Interviewer: The target is a VOC family protein from an unclassified Bradyrhizobium.

Its sequence: MFINIDHVVIYVGDQRAALDFYVGTLGFELRHCSTGGILYWGYHLSVGLPGSSTTLQLALRPPGDDRRNAPVMLICAELSQTYQALLARGVQFHNHLVGGIEFVSFFDPDGNEFYLSDNNRSWIDDNALMRLKKGIPDGP

The starting minibinder: MSPERFRELRELARELGRLTAQAVKEGDYDAMFHLFGRFYSSIEGASEEDQAALEAEFNAFIERFLQ

Here is the predicted structure of the unmutated complex.
């Protein structure tokens, strides 16, 4: 029986620039760094979020590897506040329509996609996206 | 390599590892990557077995600090 997701590999083209984005812009914490050894491309770098043991391993993409990461859903406590803070830091958002529900997404510098959501994932209010984009808190 | 040279490189690896751990603590990622480079330069030309041993010494301080 599985007990956790240990990590997700995120392929990047420049590990130093990736740290600027994930730690500096997104607010992740550096969890591991070490040399990669003779047979590894780049360094071992992992970032994570406070209160979670799951990490993103920021791996240098090997030559000729064209596989794409699937989108990752990031959960925040205050969606509108987080959205506005990331906008102020230069993150560009895009809208996605999945099963009739709109999500906002953004890409890291290498085109890896992340969806942004909160703990209240129920869609029960048609104006929720408009309030998000205007920086207006949910309800009343 | 001679045992004496290996001991010198081991002490250097430990010193560079300590400095790297401090750079990580301070969030100085430019220094972190620079020190990685200095470490690799210091072991250039050593056998694969010796490089692996010296890498373990270098990484031990970083791993210990990040725990």
């Amino acid at each position: 029986m599985f007990i956790n997701i240990d990590h997700v590999v995120i392929y990047v083209g420049d590990q130093r620039a990736a740290l600027d984005f994930y730690v500096g812009t997104l607010g992740f914490e550096l969890r591991h760094c070490s040399t990669g050894g003779i047979l590894y491309w780049g360094y071992h770098l992992s970032v994570g979020l406070p209160g979670s043991s799951t990490t993103l391993q920021l791996a240098l993409r090997p030559p000729g590897d064209d596989r794409r990461n699937a989108p990752v859903m990031l959960i925040c406590a205050e969606l509108s506040q987080t959205y506005q803070a990331l906008l102020a830091r230069g993150v560009q958002f895009h809208n996605h329509l999945v099963g009739g529900i709109e999500f906002v997404s953004f890409f890291d510098p290498d085109g890896n996609e992340f969806y942004l959501s909160d703990n209240n994932r129920s869609w029960i209010d048609d104006n929720a996206l408009m309030r998000l984009k205007k920086g207006i808190p949910d309800g009343p | 390599m001679s045992p004496e040279r290996f001991r010198e490189l081991r002490e250097l690896a430990r010193e560079l590892g300590r400095l790297t751990a401090q750079a990580v603590k301070e969030g100085d990622y430019d220094a972190m990557f620079h020190l990685f480079g200095r470490f690799y330069s210091s072991i250039e030309g050593a056998s694969e077995e010796d490089q692996a041993a010296l890498e373990a010494e270098f990484n031990a301080f970083i791993e210990r600090f990040l725990q």

Designer: None of these binders has been made or tested, so every structure and outcome here is computed.

Interviewer: The first step is Y40->S + E55->D. Does it undermine what the starting binder does well?

Designer: No, it is predicted to build on it, and this becomes the best design so far. On the binder's second helix, Y40 lies against the target's T35 and Y43 and hydrogen-bonds to the target's G37 backbone, whereas serine only grazes T35. On the third helix, though, the shorter D55 makes a hydrogen bond to T35 that glutamate lacks. The binder's Q51 also reaches the target's I38, while its F39 slips off T35. The new bond may help, but the swaps come together, so neither can claim the gain.

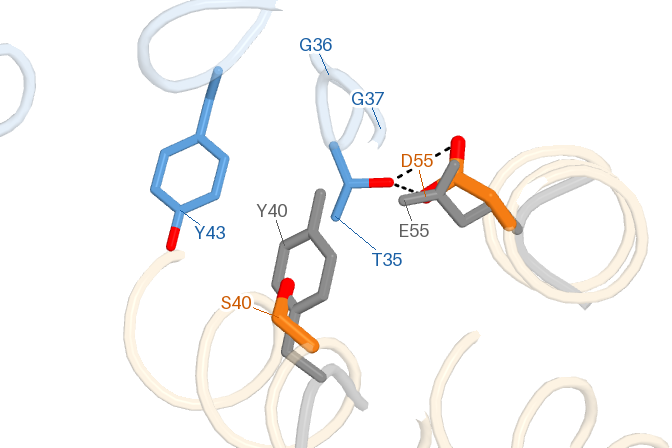
Y40->S + E55->D near the target's T35, G37 and Y43, with old side chains in gray, new ones in orange and target residues in blue. Only one of the repeated predictions is pictured each time, with dashes for its possible hydrogen bonds; the discussion ignores those that don't recur across predictions.

Interviewer: After L66->T, does the binder hold the target more or less avidly?

Designer: Apparently neither; predicted binding is about the same, and the swap is not kept. L66, near the binder's C-terminus, rests on the target's H32. The smaller threonine finds no lasting contact, and the binder's I62 leaves the target's C33. That suggests the H32 contact contributes little.

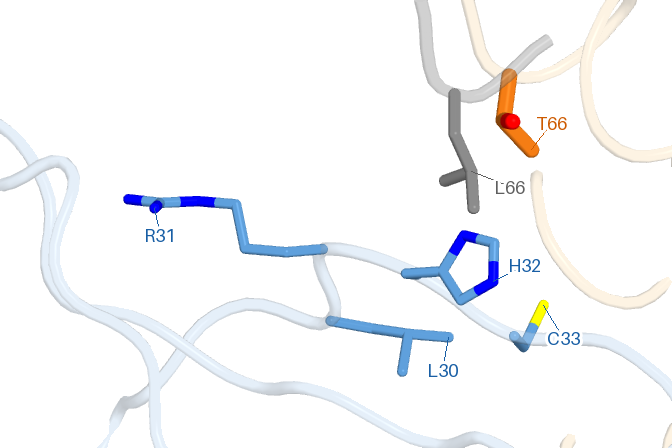
L66->T beside the target's L30, R31, H32 and C33.

Interviewer: Will the target be bound less tightly after F39->E + Q51->E?

Designer: Yes, far less tightly in the prediction, with no reliable bound arrangement. The binder's F39 only brushes the target's T35, and its Q51 lies against the target's I38. Losing a ring could loosen the binder's own packing, and a charge may sit poorly beside isoleucine, but I can't separate the two.

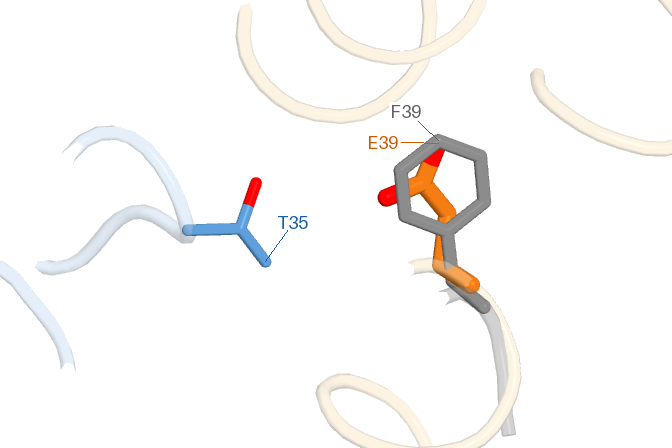
F39->E near the target's T35.

Interviewer: Does D55->R leave the binder's affinity intact?

Designer: No, predicted affinity drops sharply, and the binder's placement becomes uncertain. D55 hydrogen-bonds to T35, in a target loop. Arginine is much longer, carries the opposite charge and has a side chain that donates hydrogen bonds, so it probably cannot fill the role of a short acceptor.

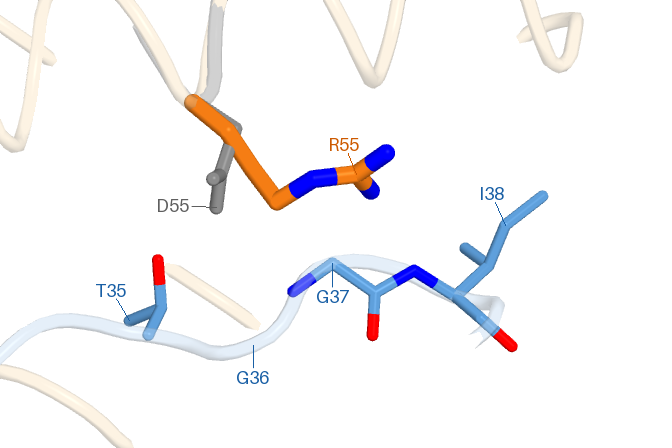
D55->R by the target's T35, G37 and I38, with the variant laid onto the earlier design's pose.

Interviewer: Does V24->P + F36->Q undermine the best design so far?

Designer: Yes, severely, by the prediction, which yields no dependable complex. V24, on the binder's first helix, touches the target's C33. F36, on the second, spreads across the target's C33, S34, T35 and Y43. Proline can disrupt a helix, and glutamine replaces a broad nonpolar face with a polar group. Either could be responsible.

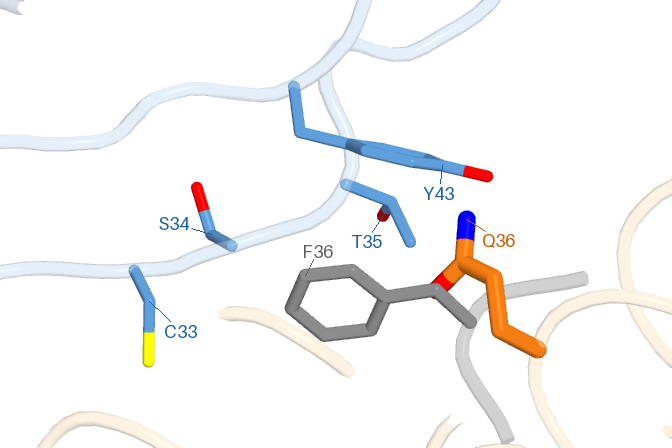
F36->Q by the target's C33, S34, T35 and Y43, with the variant laid onto the earlier design's pose.

Interviewer: With F33->V + D55->F, is binding more or less avid?

Designer: Much less avid, the prediction suggests, and no clear binding position emerges. The binder's F33 sits against Q15, R16 and L19 on a target helix, and against the target's Y43. Valine is probably too short to span that surface, while phenylalanine at 55 cannot hydrogen-bond to T35 as aspartate does.

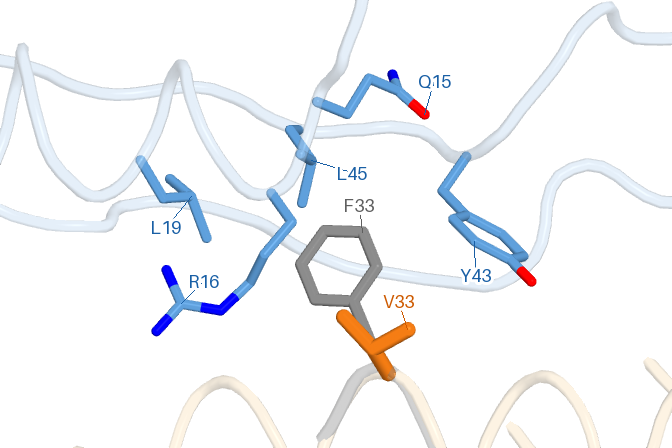
F33->V by the target's Q15, R16, L19 and Y43, with the variant laid onto the earlier design's pose.

Interviewer: Will M32->A make the binder hold on less tightly?

Designer: Yes, the computed loss is large, and the binder no longer docks convincingly. Its M32, on the second helix, nestles against C33 on a target strand. Alanine removes most of that flexible, nonpolar side chain and presumably leaves a gap. Since this is a lone swap, it shows how much a modest-looking position can matter.

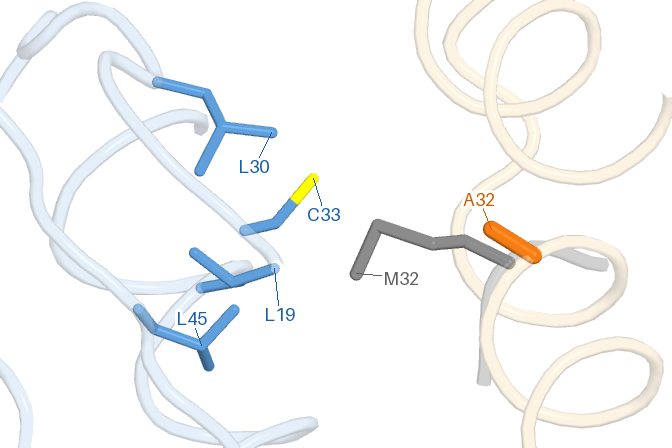
M32->A by the target's L19, L30, C33 and L45, with the variant laid onto the earlier design's pose.

Interviewer: Does affinity survive F33->L intact?

Designer: No, it is predicted to fall. Leucine keeps contact with the target's R16 and Y43 but loses Q15 and L19, and the binder's I62 comes away from the target's C33. Being hydrophobic seems insufficient here; the ring's reach probably matters too.

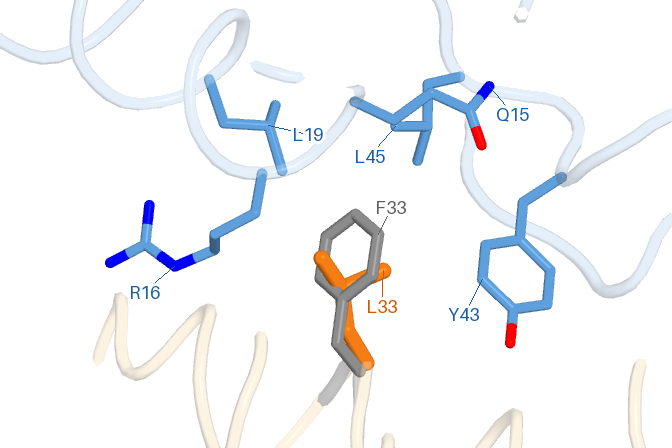
F33->L among the target's Q15, R16, L19, Y43 and L45.

Interviewer: Does D30->S + F36->M undercut what the binder already does well?

Designer: Yes, modelled binding is weaker. The binder's D30 forms a salt bridge with the target's R16, which serine scarcely reaches. M36 meets the same target residues as the phenylalanine, though perhaps less snugly. The binder's G37 backbone gains a hydrogen bond to the target's Y43, but its V24, Y29 and E48 lose touch with the target's C33, R16 and I38, respectively. The cost could come from either swap.

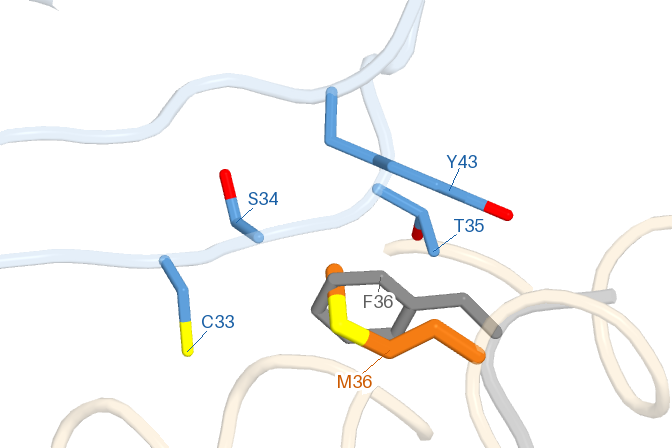
F36->M against the target's C33, S34, T35 and Y43.

Interviewer: After F36->W + D55->E, is the target held more or less avidly?

Designer: Far less avidly, it seems, as no trustworthy complex is predicted. Tryptophan may be too bulky for the space F36 fills between the target's C33 and Y43, and the longer glutamate may miss the bond to T35. The starting binder docks with E55, which casts some suspicion on tryptophan without settling it.

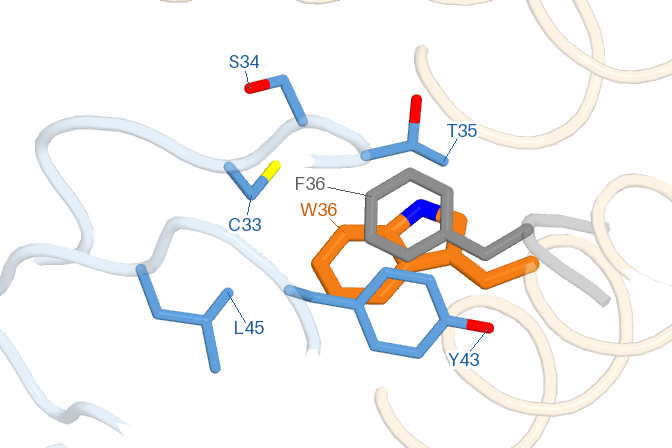
F36->W near the target's C33, S34, T35, Y43 and L45.

Interviewer: Will the target be bound less tightly after D55->T?

Designer: Yes, less tightly, as modelled. Threonine only skims the target's T35, so the hydrogen bond from position 55 goes, and the binder's N59 loses a hydrogen bond to T35 as well. I infer that D55 and N59 work together, with aspartate providing the reach and geometry this loop needs.

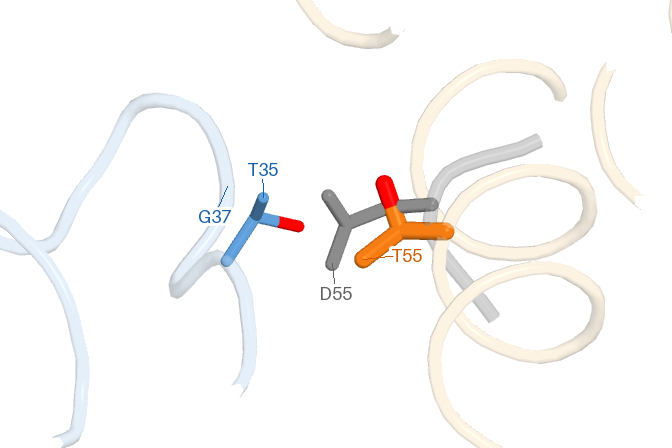
D55->T beside the target's T35 and G37.

Interviewer: Does F36->Y + N59->H leave affinity intact?

Designer: No, predicted affinity collapses, with no settled way of binding. On the binder's third helix, N59 rests on the target's S34 and hydrogen-bonds to both the backbone and side chain of T35. Histidine may not reproduce that geometry, and tyrosine adds a hydroxyl where F36 is already closely surrounded. Their effects can't be told apart.

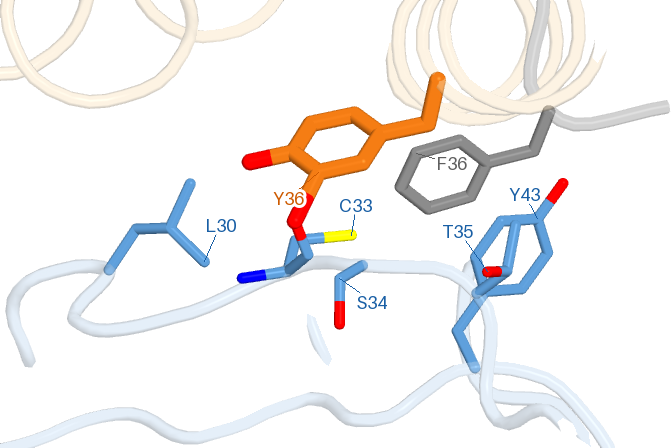
F36->Y near the target's L30, C33, S34, T35 and Y43.

Interviewer: Does I62->L undermine the best design so far?

Designer: No, it is predicted to improve on it, and it is carried forward. Both side chains reach from the binder's third helix to the target's C33, and the binder's L66 actually loses contact with the target's H32, so the contacts don't explain the gain. Leucine generally suits a helix better, and its shape may fit more comfortably.

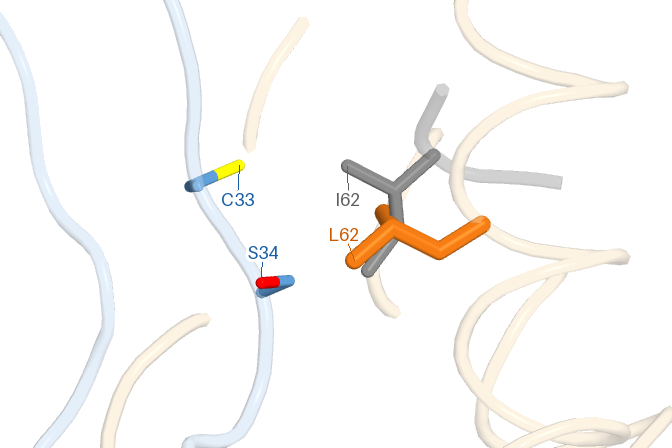
I62->L next to the target's C33 and S34.

Interviewer: And with D55->E + L62->H, is binding more or less avid?

Designer: Much less avid, according to the prediction. E55 merely grazes the target's T35 and G37, without aspartate's hydrogen bond. H62 still meets the target's C33, but brings a polar ring to a patch otherwise covered by nonpolar side chains, and the binder's V24 loses C33. Both swaps plausibly cost something.

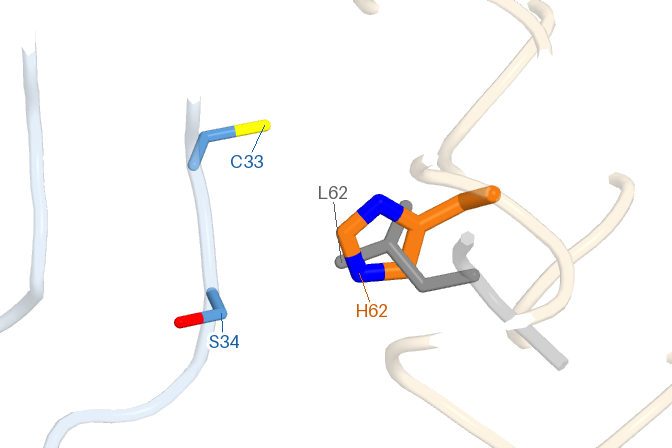
L62->H next to the target's C33 and S34.

Interviewer: Will Y29->W + F36->V loosen the hold on the target?

Designer: Yes, greatly, in the model. The binder's Y29, on the second helix, lies against the target's R16, L19 and L30. Tryptophan keeps L19, trades the others for V23 and hydrogen-bonds to the target's D20. V36 no longer reaches the target's T35. Other contacts reshuffle: the binder's F33 moves from the target's L45 to C33, for instance, and its E48 leaves I38. The new contacts evidently fail to compensate for a shifted fit.

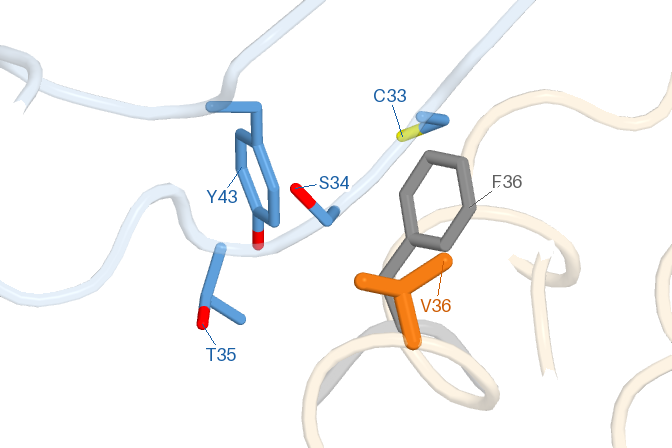
F36->V by the target's C33, S34, T35 and Y43, with the old binder laid onto the new pose.

Interviewer: Is affinity intact after E48->Y + L66->Y?

Designer: No, computed affinity drops. Tyrosine at binder position 48 lies on the target's I38, as glutamate does. Y66 covers the target's L30, R31, H32 and C33, whereas leucine hardly reaches C33. The contacts don't account for the loss, but they do show that touching more of the target is no guarantee of improvement.

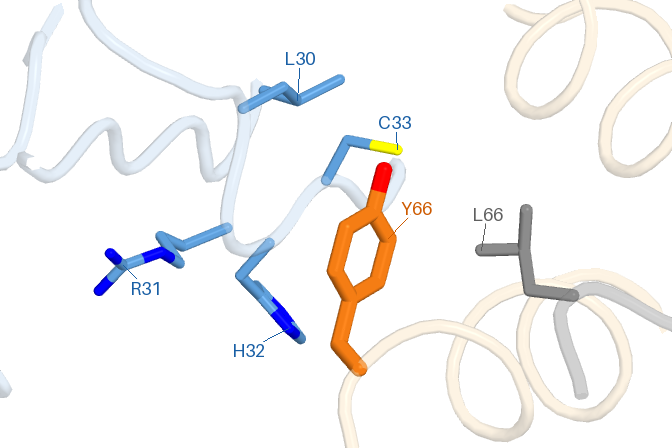
L66->Y by the target's L30, R31, H32 and C33, with the old binder laid onto the new pose.

Interviewer: Does F33->D undermine the binder's existing strengths?

Designer: Yes, heavily, in the prediction. Aspartate gains a salt bridge to the target's R16 and a hydrogen bond to Y43, but gives up the ring's contacts with Q15, L19 and L45. The binder's V24 and M32 also leave the target's C33, and its Y29 leaves L30. As with leucine, the likely problem is lost nonpolar coverage, which the polar bonds don't repay.

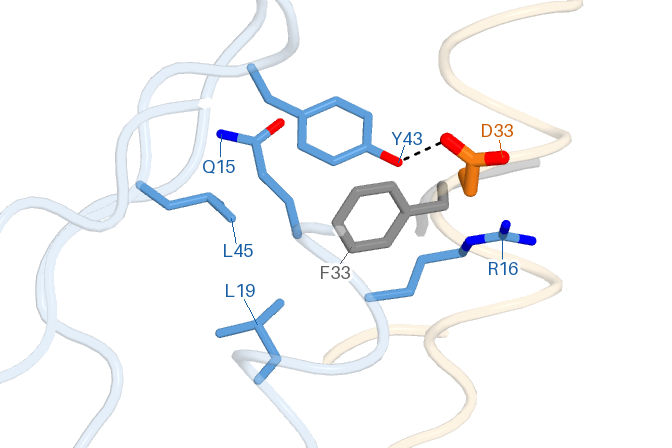
F33->D among the target's Q15, R16, L19, Y43 and L45.

Interviewer: After D30->E + G37->D, does the binder bind more or less avidly?

Designer: More avidly, the prediction suggests, so both swaps are kept. E30 loses the salt bridge to the target's R16 and makes no stable contact, and the binder's V24 leaves the target's C33. But where the binder's G37 only brushes the target's Y43, D37 hydrogen-bonds to it and takes over the bridge to R16. These are the partners D33 finds, now reached with F33 still in place. That is a plausible explanation, though neither swap appears alone.

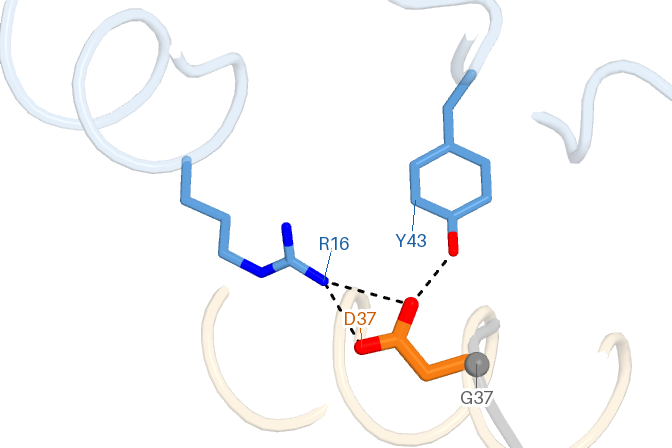
G37->D beside the target's R16 and Y43.

Interviewer: Which design is best overall?

Designer: That one, carrying Y40->S + E55->D + I62->L + D30->E + G37->D. It is predicted to bind far better than the starting binder, with a confidently modelled interface.

Its sequence: MSPERFRELRELARELGRLTAQAVKEGDYEAMFHLFDRFSSSIEGASEEDQAALDAEFNAFLERFLQ

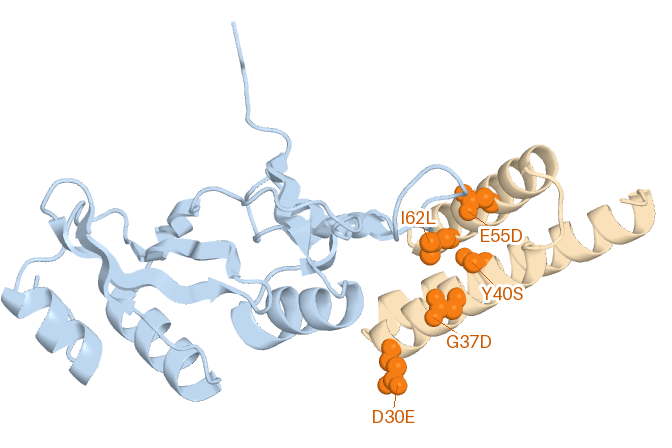
The whole final complex, with the target in pale blue, the binder in pale orange and side chains that differ from the start as orange spheres.

Interviewer: So what does this target want from a binder?

Designer: The predictions favor a well-fitted nonpolar center. The binder's F33 covers the target's Q15, R16, L19, Y43 and L45, with Y29 alongside on L19, V23 and L30. Its M32 and L62 meet the target's C33, and its F36 spans C33 through T35 and Y43. The evidence is most direct for phenylalanine at 33, methionine at 32 and leucine at 62. Every replacement of F36 fares worse too, though always alongside another swap.

Around that center, the predictions favor short, well-placed polar side chains: the binder's D55 and N59 bonding to the target's T35, and its D37 engaging R16 and Y43. The binder's F58 adds packing on T35, and its E48 and Q51 on I38, while L66 looks dispensable. Avoid shrinking M32 or F33, trading the F33 ring for a charge, replacing D55 with arginine or threonine, or adding bulk at the edge just to touch more of the target.